Tuning a nanobody against a fruit fly adenine phosphoribosyltransferase

The starting design is a nanobody that sits against a loop-rich face of adenine phosphoribosyltransferase from Drosophila pseudoobscura pseudoobscura. Every structure and binding outcome here is a computer prediction, and nothing has been measured.

Target sequence: MSQVSAEDKLDYVKSKIGEYPNFPKEGILFRDIFGALTDPKACVYLRDLLVQYIRQSQPEVEVIVGLDSRGFLFNLLLATELGVGYTPIRKKGKLAGEVVSVEYQLEYGSDTFELQRTAIQPGQKVVIVDDLLATGGSLLAASELVRKVGGVVLESLVVMELVGLDGRKKLDCKVHSLIKY

Starting nanobody: QVQLVESGGGVVQPGRSLRLSCAASGSDFVLIAMGWYRQAPGKQRELVASINLLEDLINYADSVKGRFTISRDNSKNTMYLQMNSLKPEDTAVYYCYAIAIDRRSSSRYDFYDYWGQGTQVTVSS

The two are predicted to dock like this:
Amino acid sequence: MSQVSAEDKLDYVKSKIGEYPNFPKEGILFRDIFGALTDPKACVYLRDLLVQYIRQSQPEVEVIVGLDSRGFLFNLLLATELGVGYTPIRKKGKLAGEVVSVEYQLEYGSDTFELQRTAIQPGQKVVIVDDLLATGGSLLAASELVRKVGGVVLESLVVMELVGLDGRKKLDCKVHSLIKY
Amino acid sequence: QVQLVESGGGVVQPGRSLRLSCAASGSDFVLIAMGWYRQAPGKQRELVASINLLEDLINYADSVKGRFTISRDNSKNTMYLQMNSLKPEDTAVYYCYAIAIDRRSSSRYDFYDYWGQGTQVTVSS
């Protein structure tokens, strides 16, 4: 009986990622996770790869944290498979109750991310999961929020990384990407 | 804010070469795509060539394929256009163009467009 290797699963998932040249603007090569998510086999393989990685690398994980919005696609599934809790990080004004927040100043305005204060207990071990590592700003914000409530960031895990944007360099935790572009 | 400064334009005879450069400043931005546009008198601005950050998407206008080569040096935030076998119809103002993402932003699709002031290229006998 043959078994599909992790390498073969990864190749299959990568083959289903949509690529759209010159979208939304001339010179952009847009990579679309939704191309893979519409394929049932790619969904199963992606789940297997993420769960297997976390079990091997971070068996002590206690909470999965996901980011608004595409990070949410995996998080409940992963938490259920791993037997741990899940909590979201959301943009300003979308979480009920008492929140902690981080705000980043931008050229034209600011971004604010929030986490419910009671969602993570002090000392709880967290893996942050998102679909894409680009500039690293969202993952950095997530790490800061987890630490603000006393959580321990074990690792950030993403499906896709745009290596040329150097987002990994601004993060101060272990970072793993399944697919590097 | 990103600023783009072109250089390398000038007057040349047909069949000769020029190399345009576009230097970008703005430490809080990543230039995820860059390109050259040109505008001849009385004509609309048209794409000449574009190149993305990863250099896995490069486009050329049909009129320049095989003659022009776009490249970029990401360590210097500089883009180049090597223009060989120049023709009188290549005479135009050449504009540097860039699409940027703010490094501080959590948004993955908030793109900012920037244009240079242009550099004149004149190909004449």

Residues are numbered sequentially along each chain, without an antibody numbering scheme. The binder's CDR1 and CDR2, helped by its framework, gather around the target loop from Asn22 to Ile28 and also reach the target's Arg31, Gly164 and Leu165. The long CDR3 runs past the target's Leu106, Glu107 and Tyr108, and its Arg108 forms salt bridges with the target's Asp130 and Asp131. Each mutant is made from, and compared with, the best design so far, called the template.

1. For the variant with I99V and S107Y, both in CDR3, binding to the target probably improves. Val99 rests on the target's Lys25 and Ile28, as the isoleucine did. Ser107 only grazed the target's Asp111, and Tyr107 finds no lasting partner. Elsewhere, the binder's Ser50 settles against the target's Glu26. The contacts offer no clear explanation, and neither edit can be credited alone. Both enter the template.

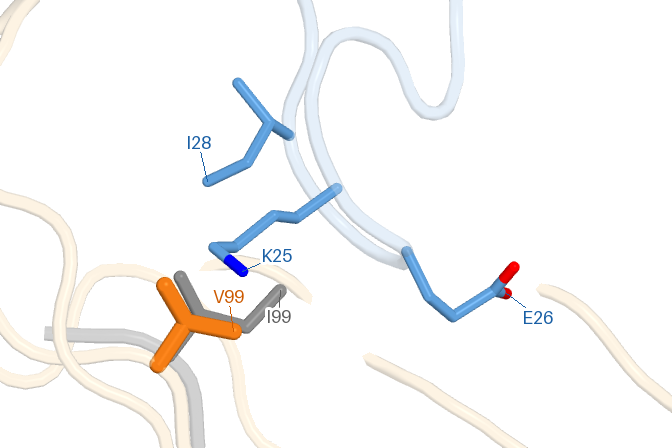
The I99V site with the target's Lys25, Glu26 and Ile28, showing the old side chain in gray, the new one in orange and target residues in blue. The close-ups each come from a single predicted structure, whose polar contacts are dashed; the text goes by what most predictions agree on, which may be fewer bonds.

2. Following F111Y in CDR3, predicted binding is essentially unaltered. Both rings lie against the target's Pro24, Lys25 and Ile28. The ring seems to do the work, with little to gain from an added hydroxyl. The template keeps Phe111.

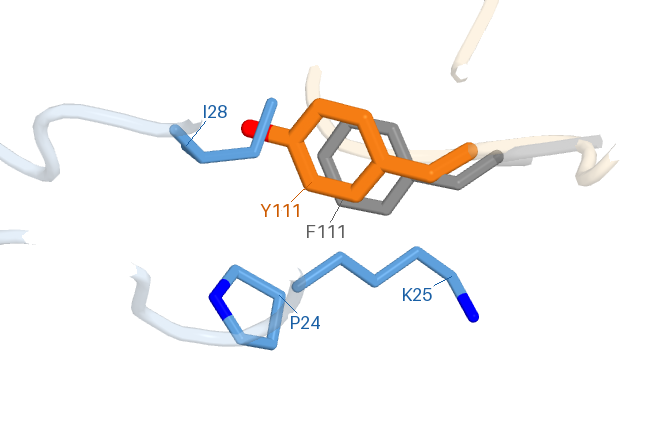
F111Y beside the target's Pro24, Lys25 and Ile28.

3. With R103K in CDR3, the binder's expected affinity stays about where it was. This position hydrogen bonds to the target's Lys170 through its backbone, which lysine does just as arginine did. The swap also preserves a long, positively charged side chain. Arg103 stays.

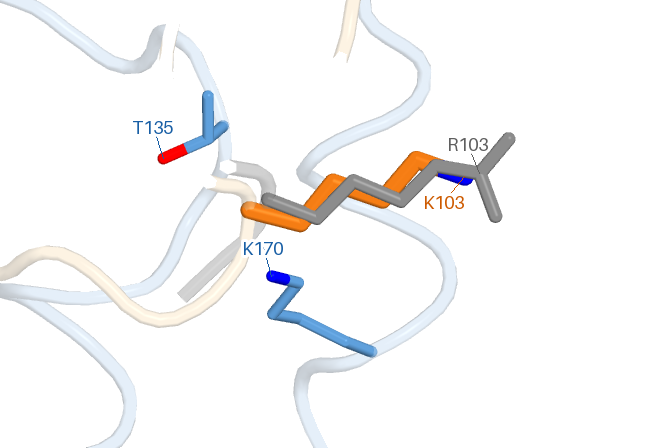
R103K with the target's Thr135 and Lys170.

4. For the A33I variant, binding probably deteriorates sharply. Ala33, in CDR1, sits against the target's Gly27, and with isoleucine there the binder has no reliable predicted placement. A glycine lets a partner come very close to the backbone, so the likely problem is that a bulky, branched side chain has no room. The edit is dropped.

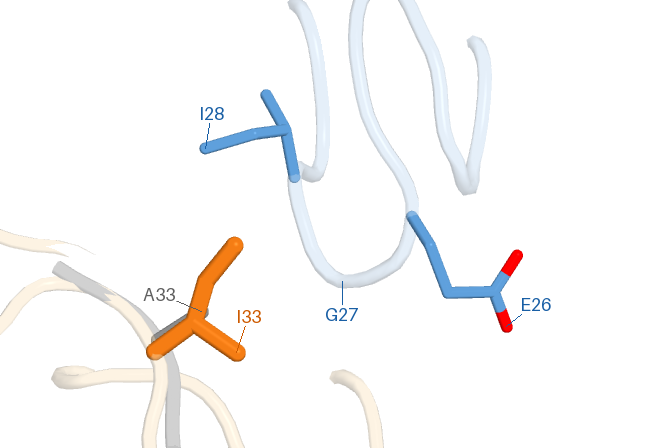
A33I next to the target's Glu26, Gly27 and Ile28.

5. Following L53N in CDR2 and Y109L in CDR3, modelled binding is much the same. Leu53 leaned on the target's Leu165, whereas Asn53 only brushes Gly164. Tyr109 has no persistent contact in the current template, while Leu109 meets the target's Phe30. One hydrophobic contact may be offsetting the loss of another, though the pair cannot be separated. Neither edit is kept.

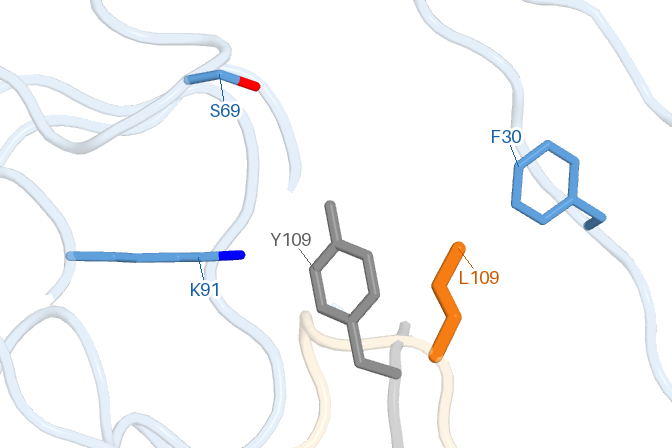
Y109L with the target's Phe30, Ser69 and Lys91.

6. With L54H in CDR2, predicted affinity holds roughly level. Leu54 lies only lightly on the target's Gly164 and Tyr181. His54 presses against Gly164 and hydrogen bonds to its backbone, yet the closer contact brings no clear benefit. The template is unchanged.

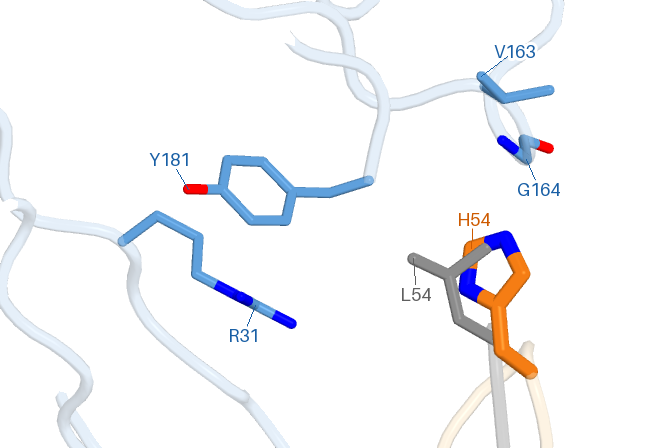
L54H among the target's Arg31, Val163, Gly164 and Tyr181.

7. For the R103L variant, binding probably weakens. The backbone hydrogen bond to the target's Lys170 survives, so that bond is not the cause. Further off, the binder's Phe29 loses its hold on the target's Glu107, while its Tyr114 gains a hydrogen bond there. Since lysine is tolerated and leucine is not, this CDR3 position may prefer a charged or water-friendly side chain. Arg103 remains.

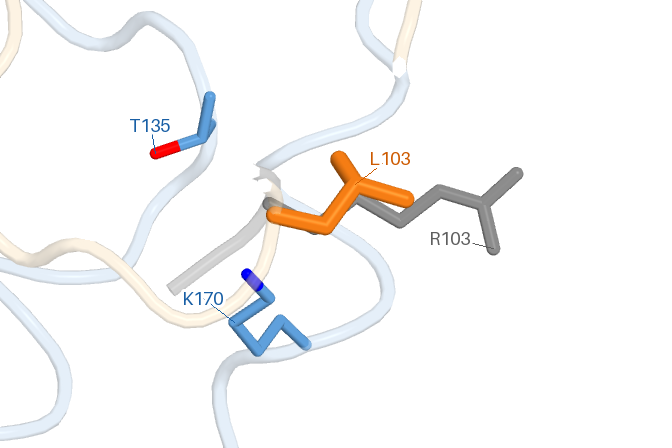
R103L with the target's Thr135 and Lys170.

8. Following S105P in CDR3, computed binding is reduced. Ser105 touched the target's Leu106 and made a backbone hydrogen bond to Thr135, and Pro105 instead sits against Tyr104 and Gly137. The binder's Tyr107 picks up contacts, but its Arg108 loses the salt bridge to the target's Asp131. Proline restricts the backbone and has no amide hydrogen, which plausibly pushes the loop into a less suitable shape. The edit is discarded.

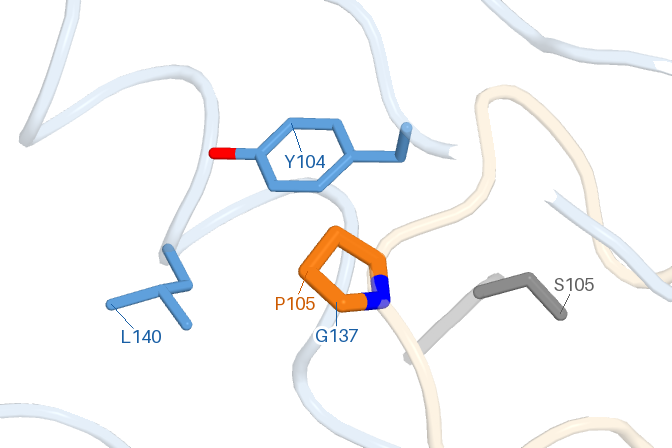
S105P near the target's Tyr104, Gly137 and Leu140, with the old binder laid onto the new pose.

9. With L54P in CDR2 and D113G in CDR3, expected affinity falls steeply, and no dependable bound arrangement emerges. Leu54 made only glancing contacts, while Asp113 lay against the target's Lys25 and formed a salt bridge with it. Glycine removes that charge pair and proline could distort CDR2, so either or both may be responsible. Neither is carried forward.

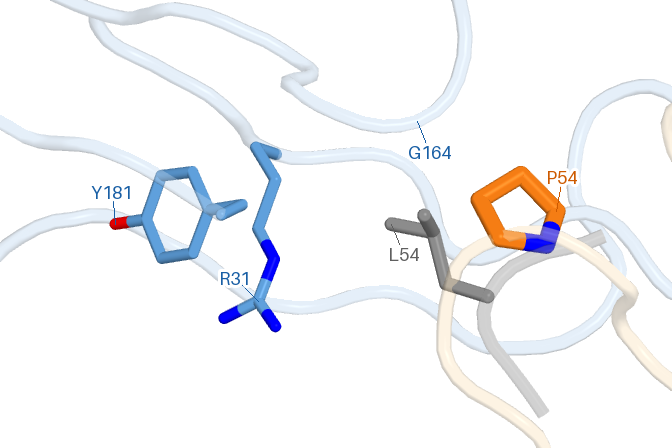
L54P with the target's Arg31, Gly164 and Tyr181.

10. For the F111W variant, binding probably persists unchanged. Tryptophan covers the same target residues as phenylalanine: Pro24, Lys25 and Ile28. Together with the tyrosine result, this suggests a surface that accepts aromatic rings without rewarding extra size. Phe111 stays.

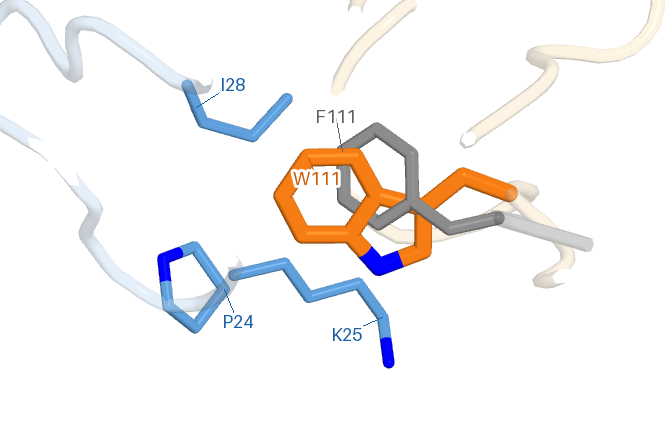
F111W against the target's Pro24, Lys25 and Ile28.

11. Following S106I in CDR3, predicted binding is enhanced. Ser106 scarcely reached the target's Asp111. Ile106 nestles among Tyr104, Asp111, Thr112, Phe113, Gly137, Ser138 and Ala141, and its backbone hydrogen bonds to Asp111. The binder's neighboring Tyr107 now engages the target's Asp111 and Thr112 too. Filling this partly hydrophobic pocket apparently outweighs losing the bond from the binder's Ser105 to Thr135 and the salt bridge from its Arg108 to Asp131. Ile106 joins the template.

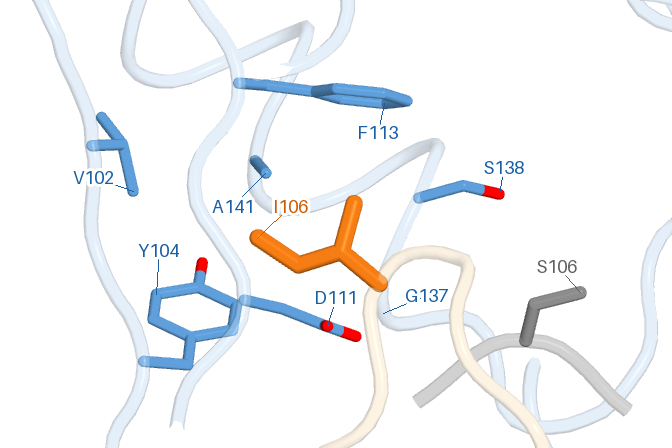
S106I among the target's Val102, Tyr104, Asp111, Phe113, Gly137, Ser138 and Ala141, with the old binder laid onto the new pose.

12. With R104F in CDR3, modelled affinity stays about where it was. Arg104 rested on the target's Leu106 and paired with Glu107, while Phe104 merely skims Tyr104, Gln105 and Leu106. That salt bridge seems dispensable, or is offset by changes such as a new hydrogen bond from the binder's Ser105 to the target's Asp111. The template keeps Arg104.

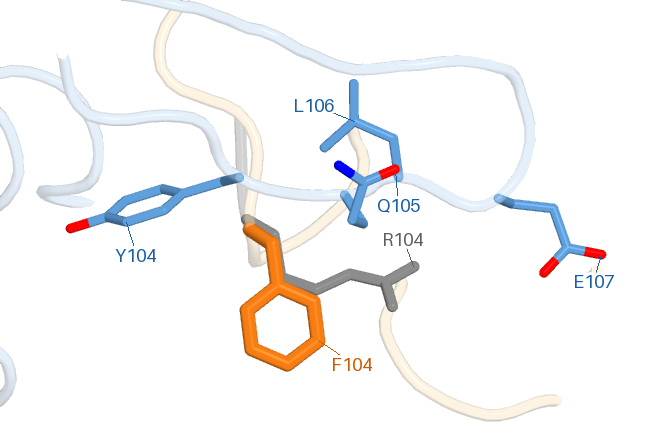
R104F alongside the target's Tyr104, Gln105, Leu106 and Glu107.

13. For the N52R variant, binding probably deteriorates. Asn52, in CDR2, lightly touched the target's Gly27 and Leu29, and Arg52 presses on Gly27. Nearby contacts reshuffle, with the binder's Ser50 no longer nestling against the target's Glu26 and its Leu53 leaving Leu165. The long arginine may crowd CDR2 where it meets the target loop. The edit is dropped.

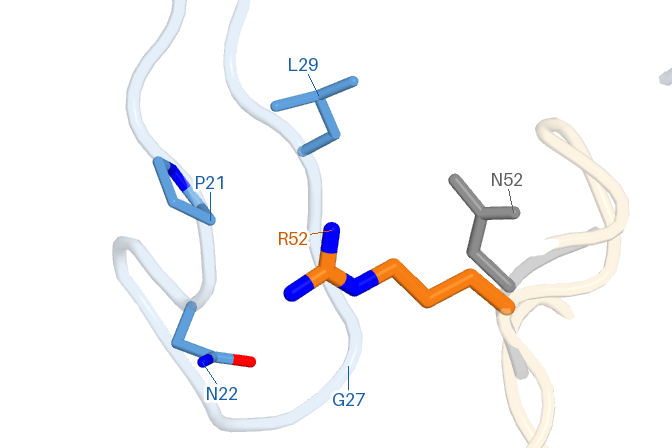
N52R with the target's Pro21, Asn22, Gly27 and Leu29.

14. Following E55D in CDR2, computed binding is strengthened. Glu55 had no regular partner, but Asp55 forms a salt bridge with the target's Arg31, taking over from the binder's Asp56. The binder's Asn52 also gains a hydrogen bond to the backbone of the target's Gly27, and its Leu54 shifts onto Gly164 and Leu165. The charge is the same, so the shorter side chain probably helps by letting CDR2 seat better. Asp55 enters the template.

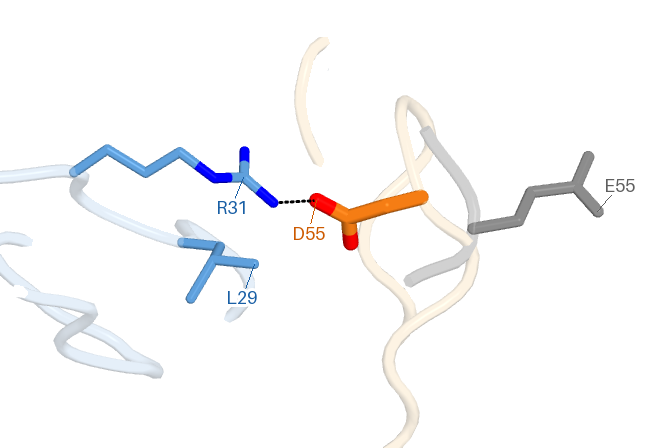
E55D with the target's Leu29 and Arg31.

15. With Y112H in CDR3, predicted affinity hardly moves. Either ring lies against the target's Tyr108, suggesting that the smaller, more polar one is enough for this contact. The template retains Tyr112.

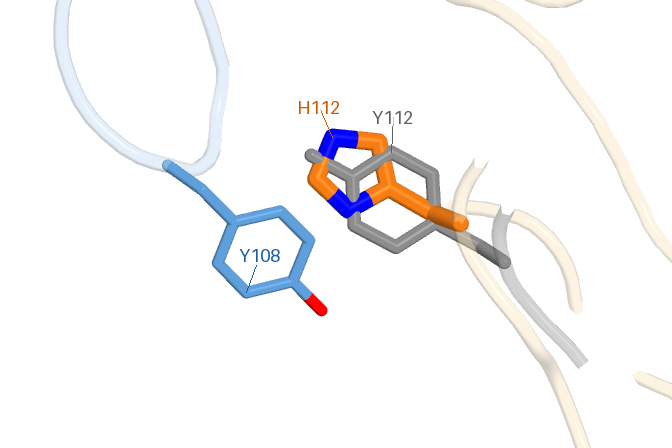
Y112H beside the target's Tyr108.

16. For the L54Y variant, binding probably improves. Tyr54 lies on the target's Gly164 and Leu165, as Leu54 now does, and the binder's Arg108 gains a salt bridge to the target's Asp130. A broad ring may cover this patch better than leucine. Histidine's smaller ring brought no gain, though it was tried on an earlier template, so the explanation is tentative. Tyr54 is carried forward.

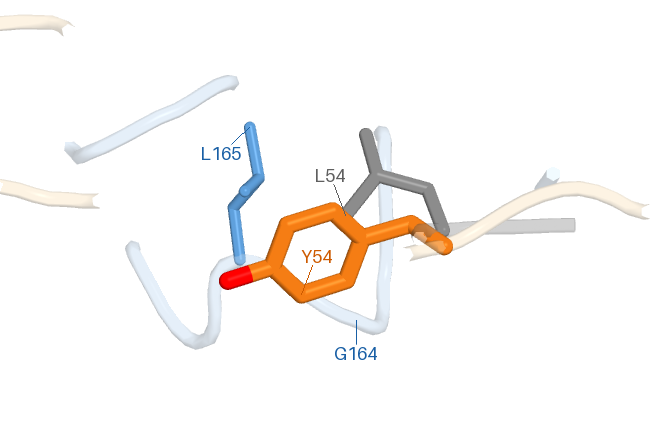
L54Y against the target's Gly164 and Leu165.

17. Following D102L in CDR3, expected binding is greatly reduced. Asp102 touched the target's Leu106 and hydrogen bonded to the backbone of Glu107. Leucine keeps the first contact but cannot make that bond. The binder's Phe29 also leaves the target's Glu107, and its Arg108 loses a hydrogen bond to the backbone of Leu132. The aspartate likely acts as an anchor that positions CDR3, and it stays.

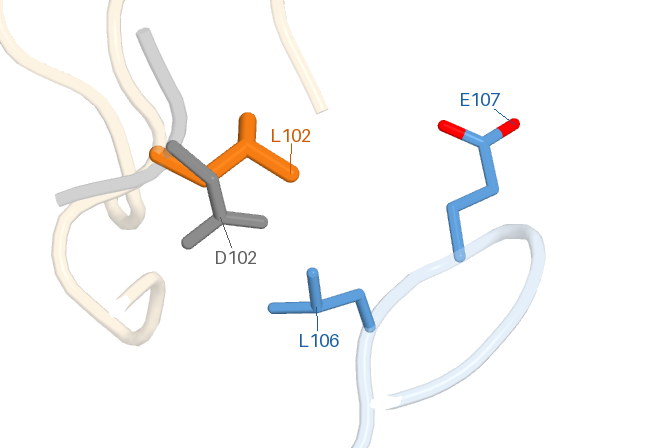
D102L with the target's Leu106 and Glu107.

The best design overall is mutant 16, which carries L54Y, E55D, I99V, S106I and S107Y. It is predicted to bind far better than the starting nanobody, and its modelled interface is a confident one.

Final nanobody: QVQLVESGGGVVQPGRSLRLSCAASGSDFVLIAMGWYRQAPGKQRELVASINLYDDLINYADSVKGRFTISRDNSKNTMYLQMNSLKPEDTAVYYCYAVAIDRRSIYRYDFYDYWGQGTQVTVSS

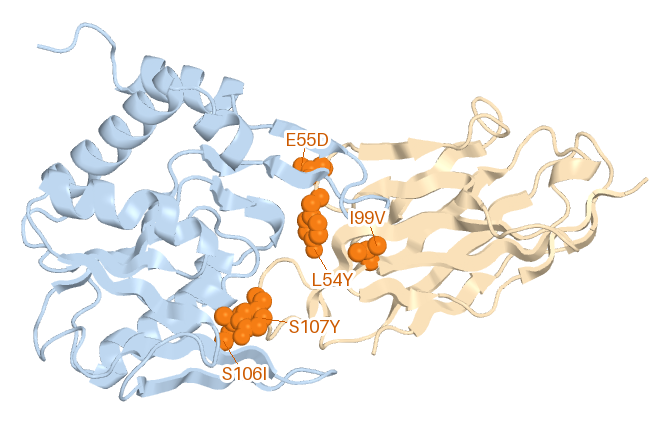
The whole final complex, with the target in pale blue, the binder in pale orange and the side chains that differ from the start as orange spheres.

So what does this target want from a binder? In CDR3, the predictions favor an aspartate at 102 to bond with the backbone of the target's Glu107, and a branched hydrophobic isoleucine at 106 to fill the pocket by the target's Tyr104, Phe113 and Ala141. In the final model, the binder's Tyr107 packs beside that pocket, its Arg108 pairs with the target's Asp130 and Asp131, and its Asp113 pairs with Lys25, although none of these is tested alone. Any of the aromatic rings tried serves at binder positions 111 and 112, and arginine or lysine serves at 103.

In CDR1 and CDR2, the predictions favor compact residues facing the target's Gly27, namely alanine at 33 and asparagine at 52. They also favor a short acidic side chain at 55 for the target's Arg31, and tyrosine at 54 over Gly164 and Leu165. They argue against bulk at binder positions 33 and 52, leucine at 102 or 103, proline at 105, and proline at 54 combined with glycine at 113.